The target is a lysozyme inhibitor LprI N-terminal domain-containing protein from Leptotrichia, and the sequence used here may be just one domain of it.

Target sequence: MKKMILLLGVILSCVTFAGYEQDVLKKMTPIERKLRAEADSEPLGIAVDILDKLDKSWKAEMNKIYNLYSKKVSESERKKLALEQKNVEKKVVNLDNERIESKGFGNGAIIEFLNDTTEIYKNRTLELAKRYDKLNKK

The binder is an antibody Fv, numbered sequentially along each chain.

Starting heavy and light chains: VH: EVQLVQSGAEVKKPGSSVKVSCKASGYTFGRYFMSWVRQAPGQGLEWMGEIITSNGKTYYAQKFQGRVTITADESTSTAYMELSSLRSEDTAVYYCARADPFYQALDYWGQGTLVTVSS VL: NFMLTQPHSVSESPGKTVTISCTRSSGNIGYNSVQWYQQRPGSAPTTVIYRYSNRPSGVPDRFSGSIDSSSNSASLTISGLKTEDEADYYCQSYDDSANSGVFGGGTKLTVL

In silico complex, binder last:
């Protein structure tokens, strides 16, 4: 019920607001919902492949908005943005190193890792999308 | 193109040691593990051990613990496997194989190195 | 510690379909990824399936992999058999408790 109310609020905003953030949410929300439902119905080994596809999809969206935003900002801001992006990639590498150090080679550990990296990519995508939309309102 | 090129065949006496090299090219060496697998004549594949090429950490099958040493030189993109106290039953083809660090999957194999241990 | 069991040999005619099983002795087959390797006589192994069902680039789509939780097994299926498919086939997984790769005993495929 509460999730349905939030979804209705987002849908209403998307209908009246043509921003990048709302466009990416409109695209990705049904994709993410479908893939997570498919993964829940499969053995862990198959679920890994499905969740990896979701992770790569959010990473691709992050890279897309990073490139668009990078083209619109000053050279000084672009250098800061590049450092931010390097730090996001380092956070993912650090999580993977932690998994390897704990010998997390089983499919359960891989799923935990993918869920964490997917959240990082999704949150970064939405953060950059908001900054991009703010820039375009001017 | 990923390639793993191993050192040439060797004939060894019992009690000696052998060190096989595996030179990698076509990828970033430190991003993958390197595994060693052997195959005695007419037999199946047998996992020996692996190395995390970026930090030198190793894992060995219990059968070979104490006799095998796996090393890597990131500057030359080369992995090594050394087997000591050789016996005739160590006669085998020794393979290096690149291991995907995410799934521990072997995706590219060297051509193999025949080691013959004869008295 | 677990073992992977394969049939010792299988045979089938050109153009037909063969399935090679890989049964895990303890723990769930879905816990650790299963790979399949092809080894032709006198050659190094090559990877034909990784992570149960994925094909590396260059492997024909007539090679497929699957998982069967009820029999605790993974399978390699080769359709449209060709004489060039005659080889030894190995499954492989990873044993977390032993920190060790595990190979099945191998299956000799004969194409008659």
């Amino acid at each position: 019920m509460k999730k349905m109310i939030l979804l209705l609020g987002v849908i209403l905003s998307c209908v009246t607001f043509a921003g990048y953030e709302q466009d990416v949410l409109k695209k990705m929300t049904p994709i993410e919902r479908k893939l997570r439902a498919e993964a829940d119905s499969e053995p862990l080994g198959i679920a890994v492949d499905i969740l990896d596809k979701l992770d790569k999809s959010w990473k691709a969206e992050m890279n897309k908005i990073y490139n668009l935003y990078s083209k619109k900002v000053s050279e000084s801001e672009r250098k800061k943005l590049a450092l931010e992006q390097k730090n996001v990639e380092k956070k993912v590498v650090n999580l993977d190193n932690e998994r390897i150090e704990s010998k997390g080679f089983g499919n359960g550990a891989i799923i935990e890792f993918l869920n964490d990296t997917t959240e990082i990519y999704k949150n970064r995508t939405l953060e950059l999308a908001k900054r991009y939309d703010k820039l375009n309102k001017k | 193109e990923v390639q793993l090129v191993q050192s040439g065949a060797e004939v060894k006496k019992p009690g000696s040691s052998v060190k096989v090299s595996c030179k990698a090219s076509g990828y970033t060496f430190g991003r993958y593990f390197m595994s060693w697998v052997r195959q005695a004549p007419g037999q199946g594949l047998e996992w020996m051990g692996e190395i995390i090429t970026s930090n030198g950490k190793t894992y060995y099958a219990q059968k070979f613990q104490g006799r095998v040493t796996i090393t890597a030189d990131e500057s030359t993109s080369t992995a090594y496997m050394e087997l000591s106290s050789l016996r005739s039953e160590d006669t085998a083809v020794y393979y290096c194989a690149r291991a995907d660090p995410f799934y521990q999957a072997l995706d590219y194999w060297g051509q193999g190195t025949l080691v013959t241990v004869s008295s | 510690n677990f073992m992977l069991t394969q049939p010792h040999s299988v045979s089938e005619s050109p153009g037909k379909t063969v399935t090679i099983s890989c049964t895990r002795s303890s723990g769930n087959i879905g816990y650790n990824s299963v790979q399949w390797y092809q080894q032709r006589p006198g050659s190094a192994p090559t990877t034909v399936i990784y992570r149960y069902s994925n094909r590396p680039s260059g492997v024909p789509d007539r090679f497929s992999g699957s998982i069967d939780s009820s029999s605790n097994s993974a399978s390699l299926t080769i359709s449209g058999l060709k004489t060039e498919d005659e080889a030894d086939y190995y499954c492989q997984s990873y044993d977390d408790s032993a920190n060790s790769g595990v190979f099945g005993g191998g299956t000799k495929l004969t194409v008659l």

The site on the target spans two stretches. One runs from P43 into a helix bearing I46 and the acidic D49. The other includes R99 and I100, a loop carrying F105, and a helix presenting N107 and the hydrophobic I110, F113 and L114. All structures and binding outcomes here are computed, not measured.

## Mutant 1: heavy F102R, light S33W

Heavy F102, in CDR-H3, rests against target R99, I110, F113 and L114, while light S33, in CDR-L1, hydrogen-bonds to target N107. Changing them to arginine and tryptophan is predicted to weaken binding greatly, so the starting design remains the running best.

The model cannot place this mutant reliably. A charge in a largely hydrophobic patch and added bulk near N107 could each be responsible.

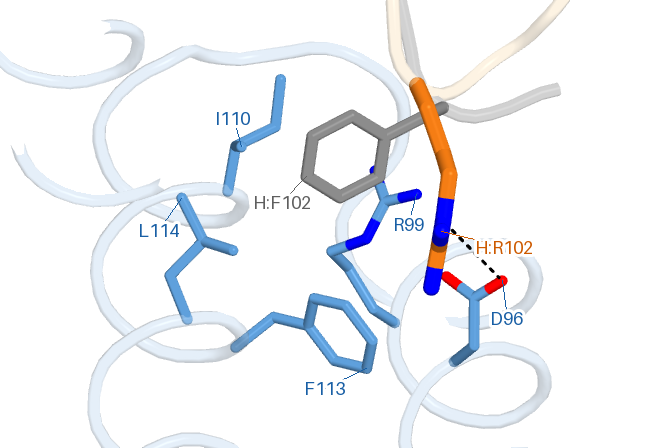
Heavy F102R beside target D96, R99, I110, F113 and L114, with the old side chain gray, the new one orange and target residues blue. Here and below, any dashes link polar atoms that lie close in one sampled model; some don't hold up in repeat predictions, and the text doesn't count them.

## Mutant 2: heavy K57H, heavy F102D

Heavy K57, a CDR-H2 residue with no stable target contact, becomes histidine, and the F102 ring on the hydrophobic patch gives way to aspartate. The pair is expected to reduce affinity sharply and is dropped.

Again, no dependable complex emerges. The cost of burying a carboxylate makes F102D the likelier cause, though it is not tested alone.

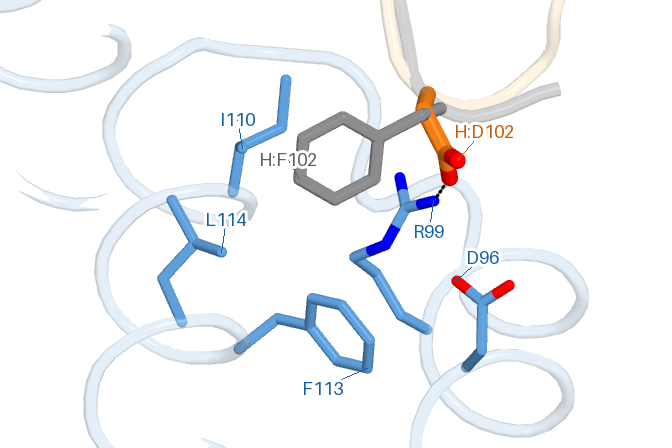
Heavy F102D with target D96, R99, I110, F113 and L114.

## Mutant 3: light Y94D

Light Y94, in CDR-L3, lies against target F105. With aspartate here, the antibody is predicted to bind worse, and tyrosine stays.

D94 still meets F105, but a small, charged group probably suits that ring less well than another aromatic does. Light Y31 and Y52 also lose hydrogen bonds to target N107. Gains elsewhere, including a salt bridge from heavy R31 to target D96, apparently do not compensate.

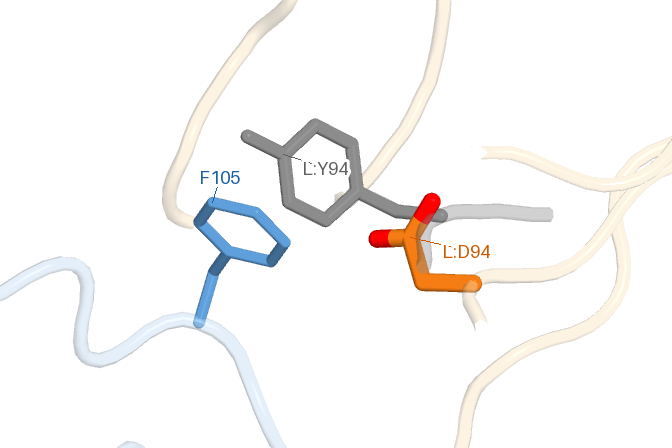
Light Y94D next to target F105.

## Mutant 4: light G101R

Light G101, in CDR-L3, makes no lasting contact with the target. Arginine leaves predicted binding about the same and is not kept.

The new side chain finds no steady partner either. Other contacts shift in ways that may cancel out: heavy P101 settles against target I100, for example, while light Y31 leaves target L44.

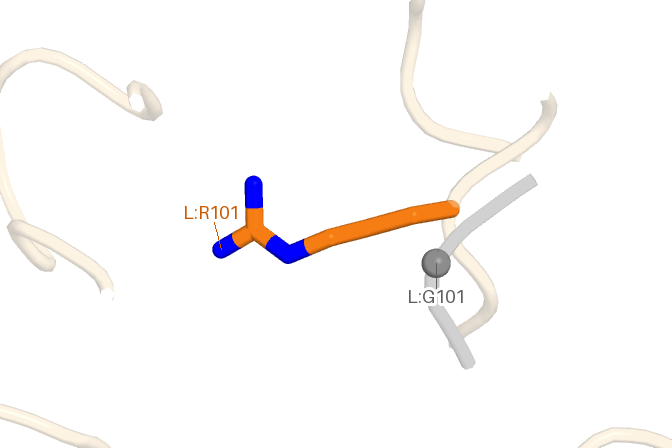
Light G101R, with no target residue near enough to draw.

## Mutant 5: light Y31D

Light Y31, in CDR-L1, leans on target L44 and hydrogen-bonds through its backbone to target N107. Aspartate is predicted to strengthen binding, and this mutant becomes the running best.

D31 retains only the backbone-to-backbone bond with N107, so the contacts do not explain the gain. They do suggest that the ring is dispensable.

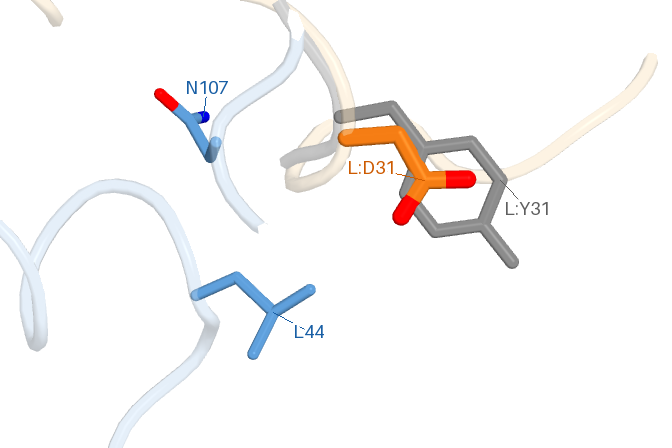
Light Y31D with target L44 and N107.

## Mutant 6: light R51T

Light R51, in CDR-L2, forms a salt bridge with target D49. When it becomes threonine, the modelled interaction gets weaker, so arginine is retained.

T51 only grazes D49. Being short and neutral, it cannot replace the charge pair, a loss that probably outweighs a new bond from the light D31 backbone to target N107.

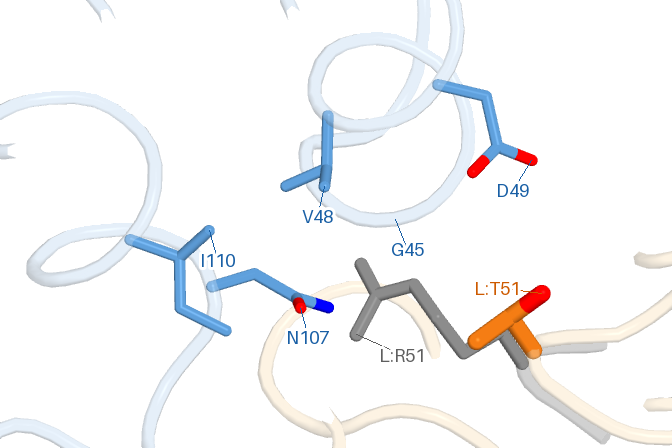
Light R51T among target G45, V48, D49, N107 and I110.

## Mutant 7: heavy P101Y, light N99Q

In the running best, heavy P101 of CDR-H3 brushes target R99, I100 and F105, and light N99 of CDR-L3 has no steady partner. Substituting tyrosine and glutamine leaves expected affinity essentially unchanged, and neither is carried forward.

Heavy Y101 now presses on target I100, light Q99 on K103, and light Y52 on I46. Added contacts need not improve a prediction, perhaps because immobilizing side chains and removing their water has a cost.

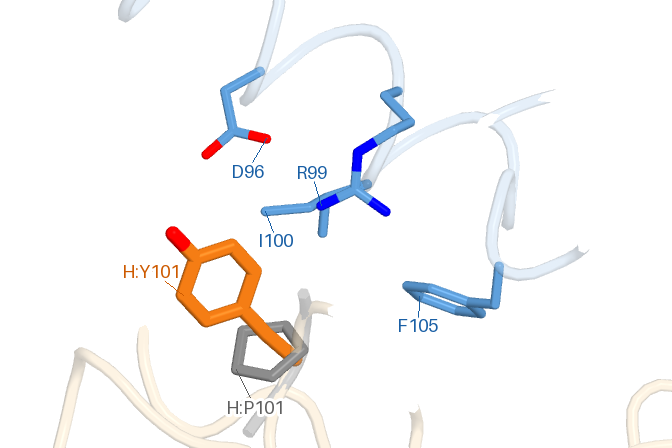
Heavy P101Y near target D96, R99, I100 and F105.

## Mutant 8: light S53I, light N99K

Light S53, in CDR-L2, just reaches target I46 and becomes isoleucine, while the unengaged light N99 becomes lysine. Together they are expected to enhance affinity, and both join Y31D in the running best.

I53 nestles against I46, whereas K99 makes no stable contact. The new hydrophobic pairing is the more visible explanation, but a longer-range effect of the lysine's charge cannot be excluded.

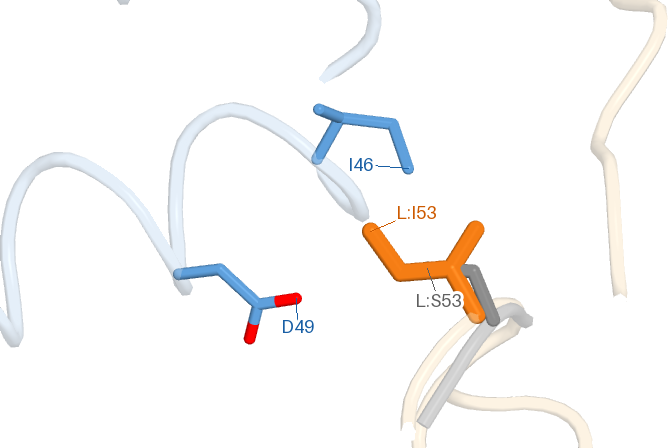
Light S53I beside target I46 and D49.

## Mutant 9: light I53S, light Y94D

Light I53, against target I46, returns to serine, and light Y94, against target F105, becomes aspartate. This mutant is less likely to bind, by the model, and is set aside.

S53 only skims target D49, and D94 scarcely reaches F105. CDR-H3 contacts also rearrange, with heavy Y103 losing target V48 and I110. Poorer nonpolar packing is a plausible cause, but Y94D was already unfavorable alone, so the value of I53 is not isolated.

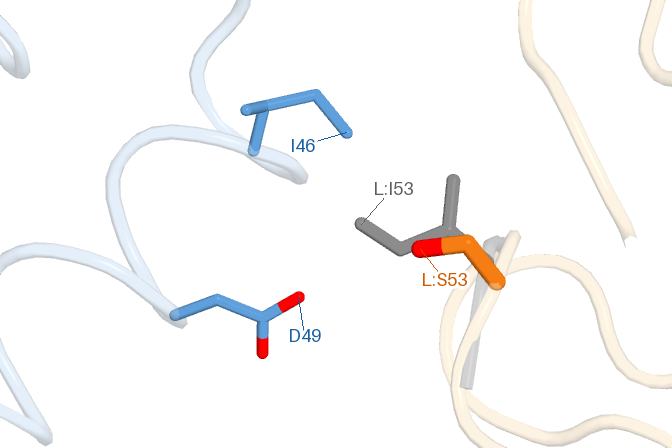
Light I53S beside target I46 and D49.

## Mutant 10: light G30D

Light G30, in CDR-L1, hydrogen-bonds to target N107 through its backbone. With aspartate in its place, the modelled interaction gets stronger, and G30D enters the running best.

D30 preserves that bond, fits against target P43 and L44, and hydrogen-bonds to the backbone of L44 and G45. Exposed amide groups at the start of a helix are natural partners for a carboxylate. Such capping likely outweighs the loss of the bond between light S33 and target N107.

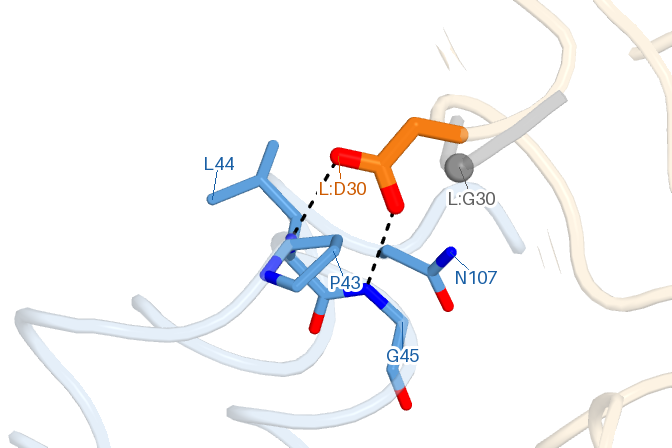
Light G30D with target P43, L44, G45 and N107.

## Mutant 11: heavy P101Q, light D96W

Heavy P101 lightly touches target R99 and F105. Light D96, in CDR-L3, lies along target G104 and F105 and hydrogen-bonds to the backbone of F105 and G106. Replacing them with glutamine and tryptophan is predicted to weaken binding, so neither mutation is kept.

The Q101 backbone bonds to R99, and W96 spreads over target E101, K103, G104 and F105. However, the aspartate's hydrogen bonds are gone. They may be worth more than the broader packing, although P101Q could share the blame.

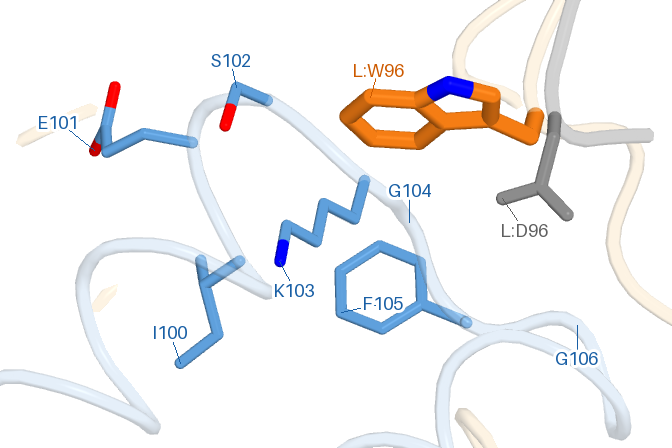
Light D96W alongside target residues I100 through G106.

## Mutant 12: heavy F102W

Heavy F102, still seated on target R99, I110, F113 and L114, becomes the larger aromatic tryptophan. The mutant is predicted to bind worse, and the running best stands.

W102 keeps the hydrophobic partners but trades R99 for target D52. The bigger ring probably has to sit differently and fits less well.

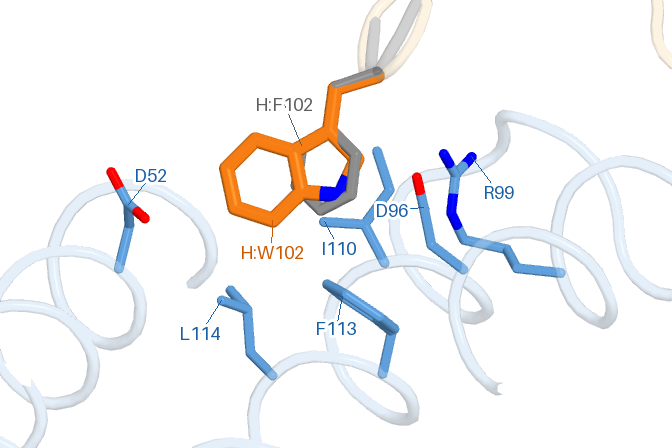
Heavy F102W among target D52, D96, R99, I110, F113 and L114.

## Mutant 13: light N54V

Light N54, in CDR-L2, hydrogen-bonds to target D49. Valine here is expected to reduce affinity and is not adopted.

V54 makes only marginal contact with D49. Its side chain has no hydrogen-bond donor, which likely leaves the carboxylate less well satisfied.

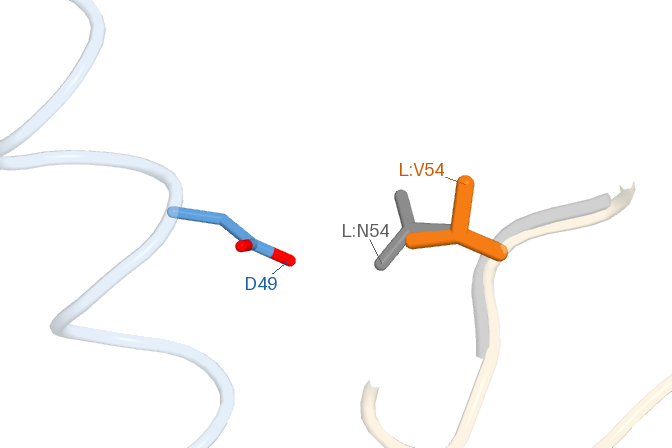
Light N54V next to target D49.

## Mutant 14: heavy F102P

Proline replaces heavy F102, whose ring contacts target R99, I110, F113 and L114. The modelled interaction gets weaker, so phenylalanine remains.

P102 merely brushes target R99, F105 and I110. It seems too short to cover the patch and may also constrain the loop.

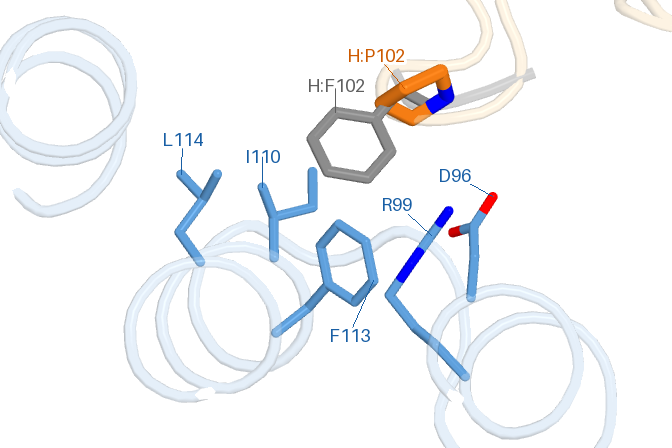
Heavy F102P with target D96, R99, I110, F113 and L114.

## What the predictions favor

The overall best is mutant 10, which carries light G30D, Y31D, S53I and N99K with an unchanged heavy chain. It is predicted to bind far better than the starting design, and its interface is modelled with confidence.

Final heavy and light chains: VH: EVQLVQSGAEVKKPGSSVKVSCKASGYTFGRYFMSWVRQAPGQGLEWMGEIITSNGKTYYAQKFQGRVTITADESTSTAYMELSSLRSEDTAVYYCARADPFYQALDYWGQGTLVTVSS VL: NFMLTQPHSVSESPGKTVTISCTRSSGNIDDNSVQWYQQRPGSAPTTVIYRYINRPSGVPDRFSGSIDSSSNSASLTISGLKTEDEADYYCQSYDDSAKSGVFGGGTKLTVL

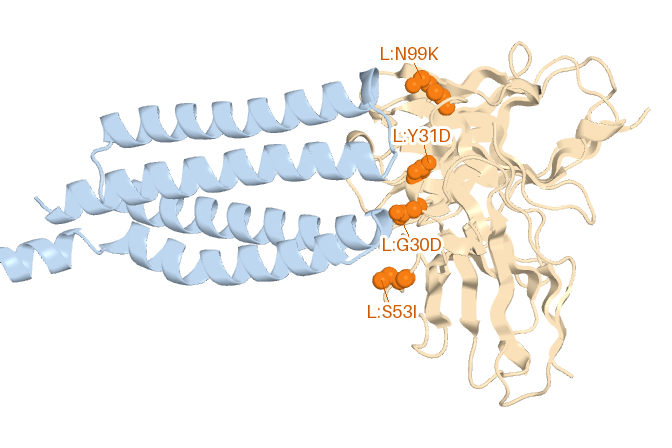
The whole final complex, with the target pale blue, the binder pale orange and side chains that differ from the start as orange spheres.

On the target's nonpolar surfaces, the predictions favor closely fitted side chains. Phenylalanine at heavy 102 suits target I110, F113 and L114 better than tryptophan or proline, and tyrosine at light 94 suits target F105 better than aspartate. Isoleucine at light 53 appears to match target I46, though its gain comes paired with N99K. Heavy F33, Y103 and Q104 and light Y52 also line the interface, but no alternatives are tested there.

On the polar features, the predictions favor specific partners: arginine at light 51 and a hydrogen-bond donor at light 54 for target D49, aspartate at light 30 for the backbone of target L44 and G45, and probably aspartate at light 96 for the F105 loop. Aspartate is also preferred to tyrosine at light 31, for unclear reasons. The modelled outcomes argue against placing charge on the hydrophobic patch, resizing the ring that fits it, or trading these polar partners for bulk or hydrophobicity.